# Designing a minibinder against a reverse transcriptase zinc-binding domain

The target, a reverse transcriptase zinc-binding domain from Thalictrum thalictroides: MQNWSSVSELLLNWPTFNNSDVAAEIWARLPYVVLWCIWRQRNDVIFNNGTADTRKLMLIIKATSWTWLNMSERAMDLRKKIQFTDLLFGWRYVMSEQW

The starting minibinder, 68 residues long: MSKKEEKKKKLKELRRIVSRAIKLGLPREFVYPIIVYMADDPSDYKEFLKEVKKVYKENGLHFPFPPQ

Predicted complex (target, then binder):
Amino acid sequence: MQNWSSVSELLLNWPTFNNSDVAAEIWARLPYVVLWCIWRQRNDVIFNNGTADTRKLMLIIKATSWTWLNMSERAMDLRKKIQFTDLLFGWRYVMSEQW
Amino acid sequence: MSKKEEKKKKLKELRRIVSRAIKLGLPREFVYPIIVYMADDPSDYKEFLKEVKKVYKENGLHFPFPPQ
Repeated sequence: MQNWSSVSELLLNWPTFNNSDVAAEIWARLPYVVLWCIWRQRNDVIFNNGTADTRKLMLIIKATSWTWLNMSERAMDLRKKIQFTDLLFGWRYVMSEQW
Repeated sequence: MSKKEEKKKKLKELRRIVSRAIKLGLPREFVYPIIVYMADDPSDYKEFLKEVKKVYKENGLHFPFPPQ
């Protein structure tokens, strides 16, 4: 249950990292990805008899995080250094390798 | 804060959010849930969408999709 003030504060105040790793590119996009995925899940529940399933939501967030890297030349170049399965099954390792 | 001042603040925040997302290369469709969260009525929605189109144009882009 979020209002505009909370959404705007999240997006505008989200911390950034000055590294050149794929993790930094994923991190920068993550609040947008999460909000988009929650919105999509809500619409699926309302209009298509879907169920709110946290495990399914997490899988979609990982897949969307992967997909949205291909919209920037730099992010795409960094994505080529890993596999989707690295992100899907090793999210913690991919995201925790940054300094 | 008046309703007019609140809308002006929302427009300013919206512009910053969209500009940042453009720099990140995000898909243009992300704006729709953002505008729905912001808008109190259909008139607000139309105004905020117009502002989003303006931000894309200022960045040399077409919204919602580039021409062929």

The site is largely helical and rich in aromatic side chains. The binder's helix 1 runs past target Trp4, Leu12 and Tyr32, a connecting loop meets target Trp68, and helix 2 lies against target Trp36 and Trp39. All structures and binding outcomes here are computed, not measured.

Each round alters the parent sequence, meaning the best design so far. Residues belong to the binder unless marked as the target's.

## The two helices

Round 1. What does alanine in place of Pro33, in helix 2, do?

Prediction: Computed binding hardly changes, so the parent stays. Alanine touches target Trp36 and Trp39 as proline does, suggesting that the proline ring is dispensable.

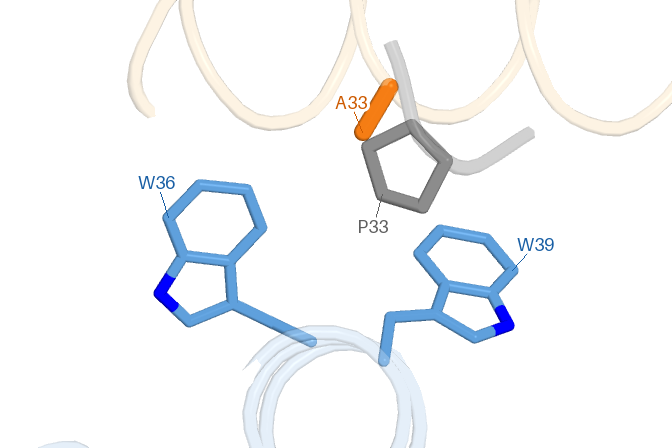
Alanine (orange) in place of Pro33 (gray), with target Trp36 and Trp39 (blue). The close-ups each come from a single predicted structure, whose polar contacts are dashed; the description keeps to bonds found in a majority of the models.

Round 2. How does phenylalanine in place of Val36, one turn along, fare?

Prediction: It gives a far better predicted binder, which becomes the parent. Valine meets only target Trp39, while phenylalanine also reaches target Arg42. The binder's Tyr32 and Tyr37 now touch that tryptophan too. A broad ring probably covers the flat indole and long arginine side chain more fully.

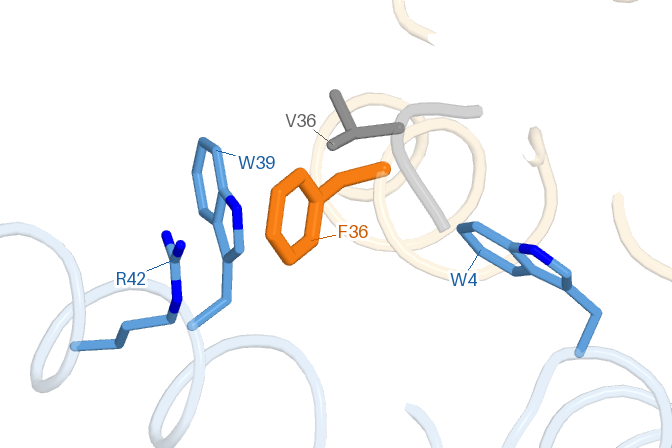
Phenylalanine in place of Val36, with target Trp39 and Arg42.

Round 3. What about valine in place of Ile17, in helix 1?

Prediction: Modelled binding is weaker, and isoleucine stays. Valine keeps the contacts with target Leu11, Leu12 and Tyr32 and adds target Ser8, while Glu13 leaves target Leu12. The shorter side chain may fill this hydrophobic patch less well.

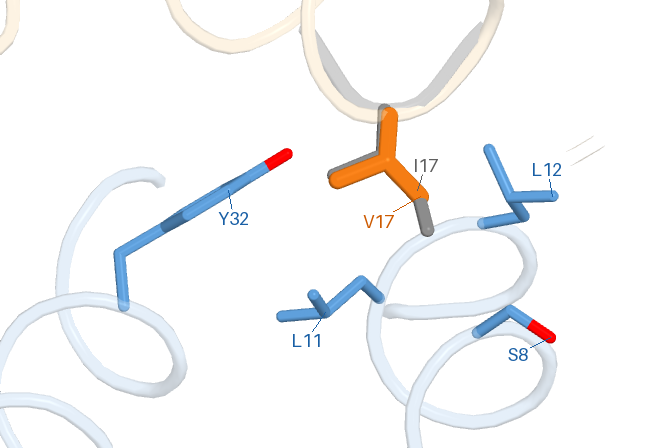
Valine in place of Ile17, with target Leu11, Leu12 and Tyr32.

Round 4. What follows from glutamate in place of Pro33?

Prediction: The mutation is computed to be unfavorable and is dropped. Glutamate still touches target Trp36 and Trp39, but the hydrogen bonds from Glu13 to target Ser8 and from Ile17 to target Tyr32 disappear. Since alanine is tolerated, added charge or bulk is the likely problem.

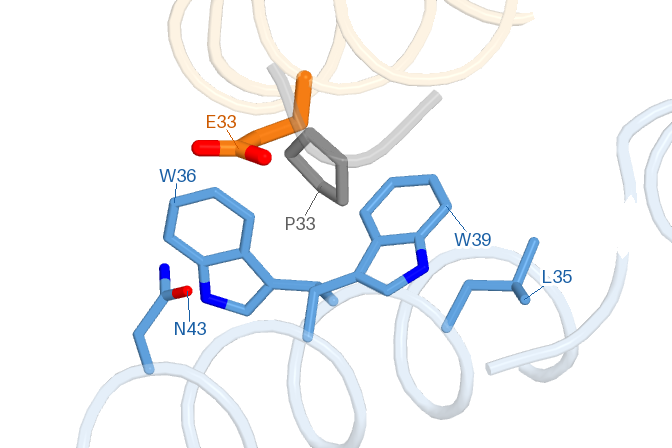
Glutamate in place of Pro33, with target Trp36 and Trp39.

Round 5. How do histidine in place of Tyr37 and phenylalanine in place of Asp40, just beyond helix 2, fare together?

Prediction: This is a poorer predicted binder, so neither is kept. Tyrosine rests against target Val7, Leu35 and Trp39, whereas histidine only grazes the target and Phe40 finds no lasting partner. Lost hydrophobic packing is plausible, though the two effects cannot be separated.

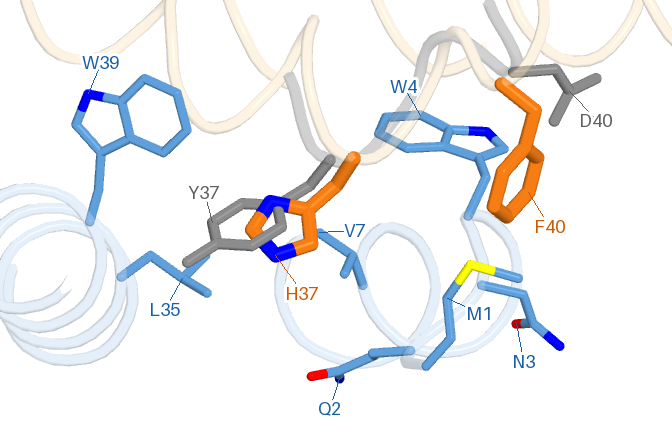
Histidine in place of Tyr37 and phenylalanine in place of Asp40, with target Val7, Leu35 and Trp39.

## The connecting loop and its flanking helices

Round 6. What happens with phenylalanine in place of Glu13, in helix 1, and serine in place of Pro27, in the loop?

Prediction: Computed binding weakens, and the parent stands. Phe13 gains target Trp4 but cannot make glutamate's hydrogen bond to target Ser8. Ser27 keeps target Trp68 but loses target Met71. Either mutation could be responsible.

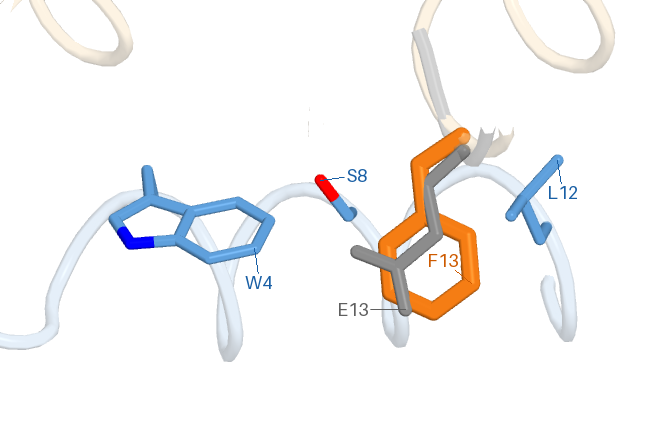
Phenylalanine in place of Glu13, with target Trp4, Ser8 and Leu12.

Round 7. What about arginine in place of Gly25, in the loop, with phenylalanine in place of Tyr37?

Prediction: Modelled binding is stronger, and both carry forward. Glycine only brushes target Met71, whereas the long arginine lies against target Met71 and Ser72. Phe37 retains target Val7, Leu35 and Trp39, a nonpolar patch that may not need tyrosine's hydroxyl. Neither mutation can be credited alone.

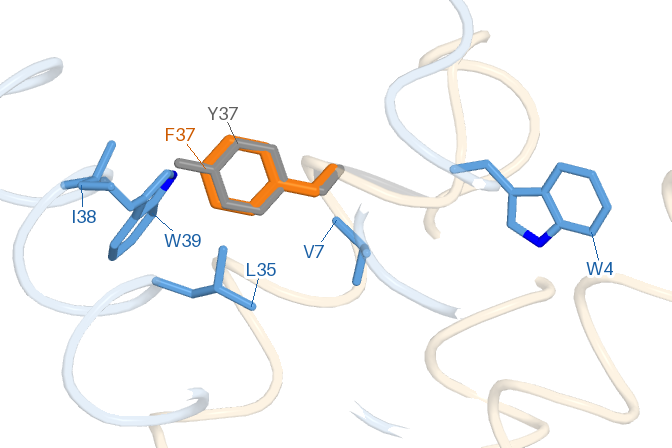
Phenylalanine in place of Tyr37, with target Val7, Leu35 and Trp39.

Round 8. What does arginine in place of Lys10, in helix 1, do?

Prediction: It is computed to be about neutral, so lysine remains. Both long, positive side chains lie against target Trp4 and seem interchangeable there.

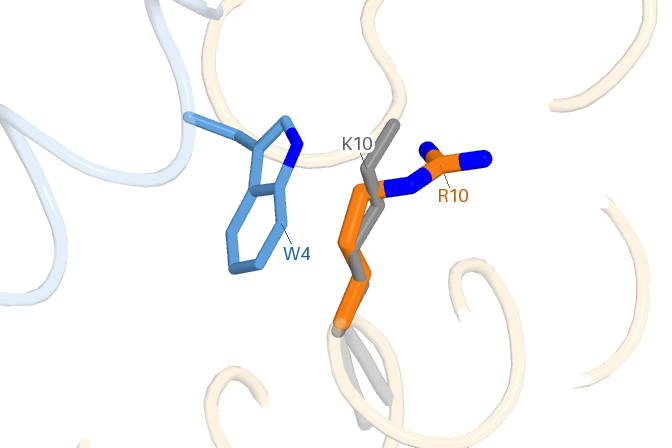
Arginine in place of Lys10, with target Trp4.

Round 9. How does tyrosine in place of Ala21, late in helix 1, fare?

Prediction: The result is a far poorer predicted binder and is discarded. Both residues touch target Tyr32, but with tyrosine, Phe30 loses that partner and Glu29 loses target Trp36. The large, rigid ring probably crowds its neighbors.

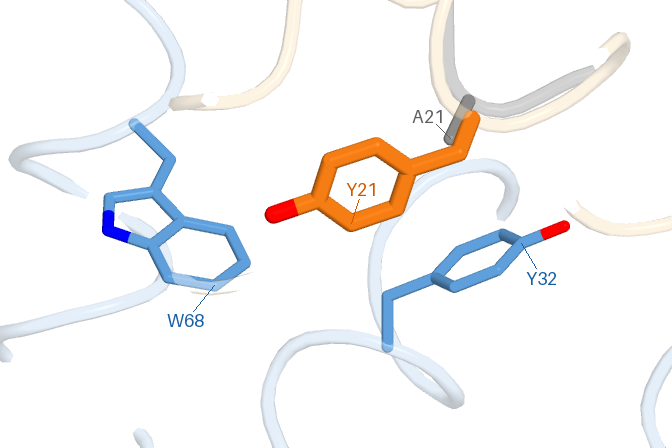
Tyrosine in place of Ala21, with target Tyr32.

Round 10. What follows from leucine in place of Arg25?

Prediction: Modelled binding is far weaker, and arginine stays. The binder adopts a different pose, with position 25 leaving target Met71 and Ser72 for target Met58, Ile61 and Trp91. Leucine may prefer that more hydrophobic surface, but local contacts cannot explain a wholesale move.

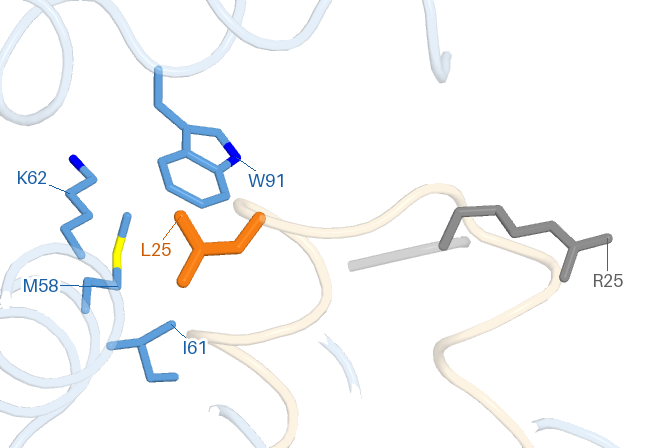
Leucine in place of Arg25, with the old binder overlaid on the new pose near target Met58, Ile61 and Trp91.

## Around target Trp4, Val7 and Ser8

Round 11. What about valine in place of Met38, in helix 2?

Prediction: It is computed to be unfavorable, so methionine remains. Methionine reaches target Trp4, while the short, branched valine merely skims target Ser8. Lys9 and Lys10 also lose that tryptophan, suggesting that methionine helps hold its ring in position.

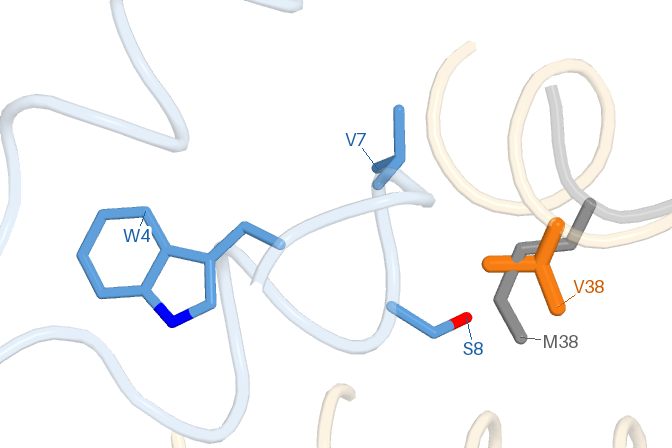
Valine in place of Met38, with target Trp4, Val7 and Ser8.

Round 12. How do valine in place of Glu13 and serine in place of Ile17 fare?

Prediction: Together they make a poorer predicted binder and are dropped. Val13 touches target Ser8 without hydrogen bonding, and small, polar Ser17 scarcely reaches target Leu11 and Tyr32. Arg20 also loses its hydrogen bonds to the target backbone. Both mutations may contribute.

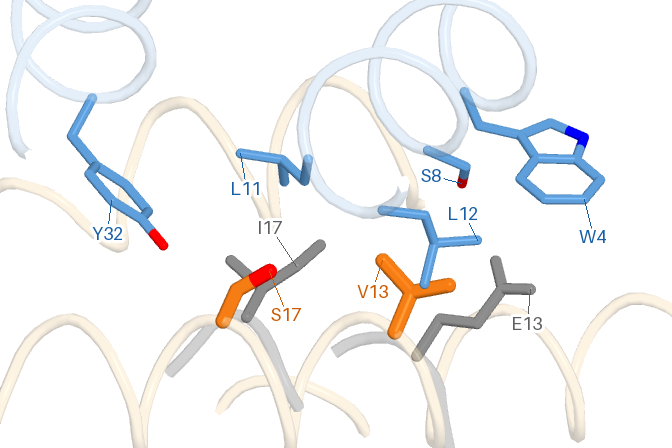
Valine in place of Glu13 and serine in place of Ile17, with target Ser8, Leu11, Leu12 and Tyr32.

Round 13. What does methionine in place of Phe37 do?

Prediction: Computed binding is much the same, and phenylalanine stays. Methionine keeps target Val7 but gives up target Leu35 and Trp39. New contacts from Ile34 to target Leu11 and Tyr32 may compensate.

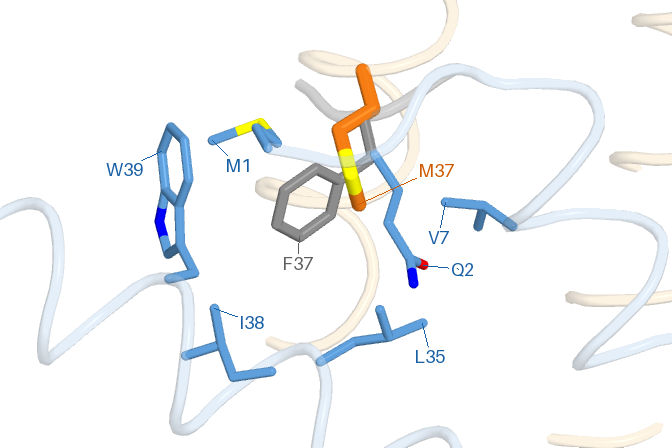
Methionine in place of Phe37, with target Val7, Leu35 and Trp39.

## Around the target helix bearing Tyr32 and Trp36

Round 14. What happens with aspartate in place of Leu24, at the end of helix 1?

Prediction: The mutation is computed to be highly unfavorable and is discarded. Leucine nestles against target Ala28, Arg29 and Tyr32, whereas aspartate retains only a backbone hydrogen bond to that arginine. No salt bridge appears, so nonpolar packing seems to matter more than the nearby charge.

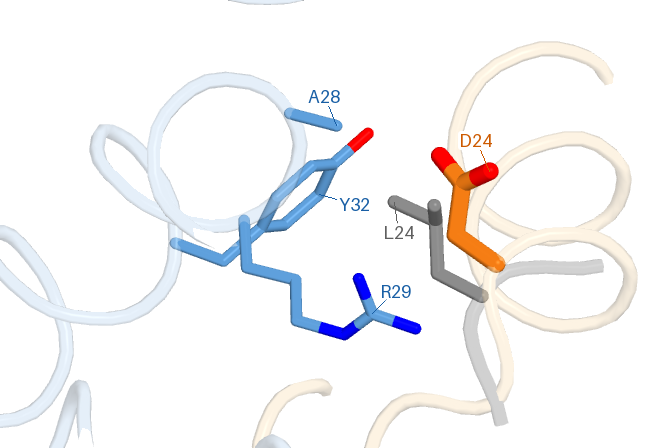
Aspartate in place of Leu24, with target Ala28, Arg29 and Tyr32.

Round 15. What about glutamine in place of Glu6 and leucine in place of Ala21, both in helix 1?

Prediction: Modelled binding is about level, leaving the parent unchanged. Gln6 loses target Trp4, while Leu21 keeps target Tyr32. Leucine may fit where tyrosine's ring does not, although the paired mutations could offset each other.

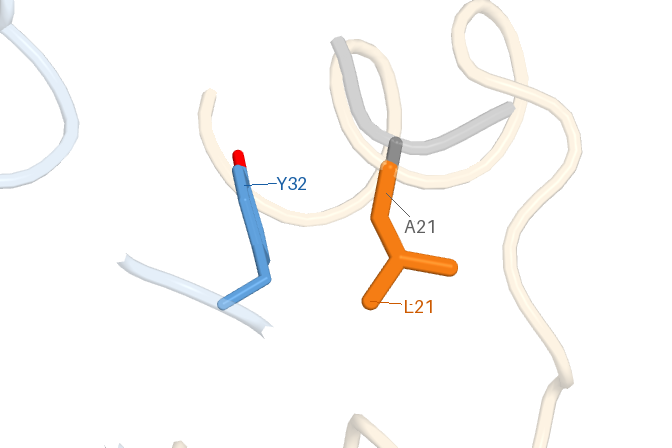
Leucine in place of Ala21, with target Tyr32.

Round 16. How do asparagine in place of Lys9, in helix 1, and phenylalanine in place of Pro33 fare?

Prediction: Computed binding is weaker, so neither is kept. Asn9 no longer reaches target Trp4. Phe33 adds target Leu35 to proline's partners, but Ile17 and Ala21 lose target Tyr32. The ring may wedge the interface apart, though its effect is not isolated.

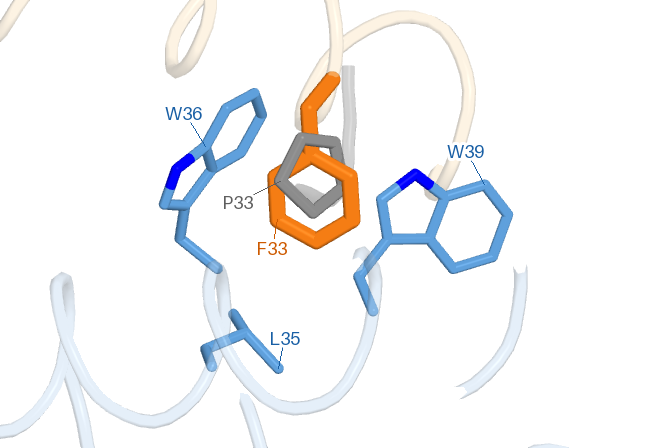
Phenylalanine in place of Pro33, with target Leu35, Trp36 and Trp39.

Round 17. What does glutamate in place of Arg28, at the start of helix 2, do?

Prediction: It yields a better predicted binder and is kept. Neither residue makes steady contact with the target, although Pro33 gains target Leu35. Glutamate may suit the partial positive charge at a helix's amino end, but the contacts do not settle the cause.

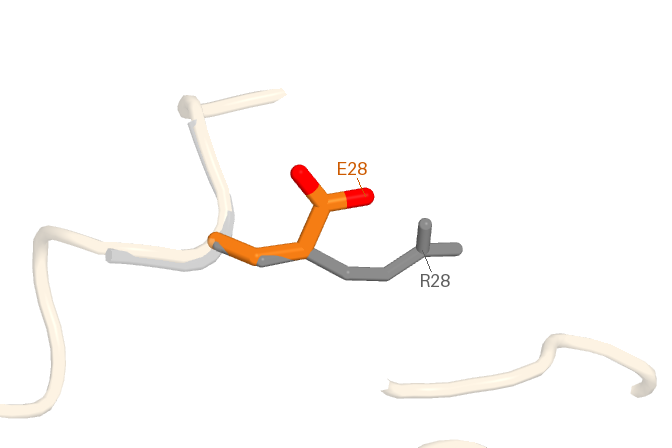
Glutamate in place of Arg28, with no target residue near enough to show.

## The whole interface

The best design overall: MSKKEEKKKKLKELRRIVSRAIKLRLPEEFVYPIIFFMADDPSDYKEFLKEVKKVYKENGLHFPFPPQ

It carries Arg25, Glu28, Phe36 and Phe37, and its predicted binding is far stronger than the starting design's.

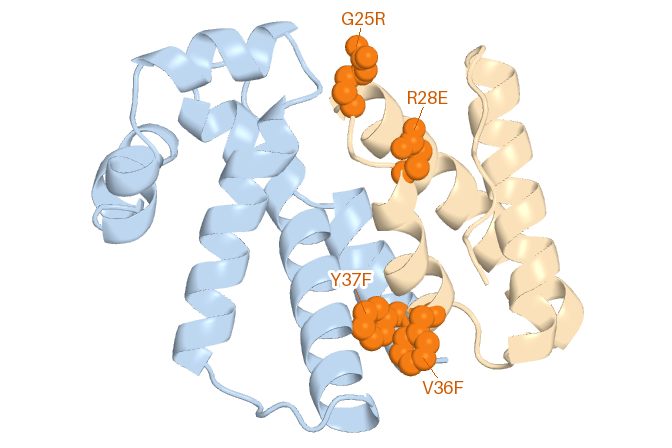
The final complex, with the target pale blue, the binder pale orange and the mutated side chains as orange spheres.

The predictions favor well-fitted hydrophobic side chains: phenylalanine at position 36 against target Trp39 and Arg42, Leu24 and Ile17 around target Tyr32, and the long Met38 on target Trp4. Position 37 accepts phenylalanine or methionine, while position 33 suits compact proline or alanine.

Among polar residues, they favor Arg25 beside target Met71 and Ser72, Glu28 away from direct contact and, judging only from paired mutations, Glu13 hydrogen bonding to target Ser8. They weigh most heavily against tyrosine at 21, aspartate at 24 and leucine at 25, and also against glutamate at 33 and shorter side chains at 17 or 38.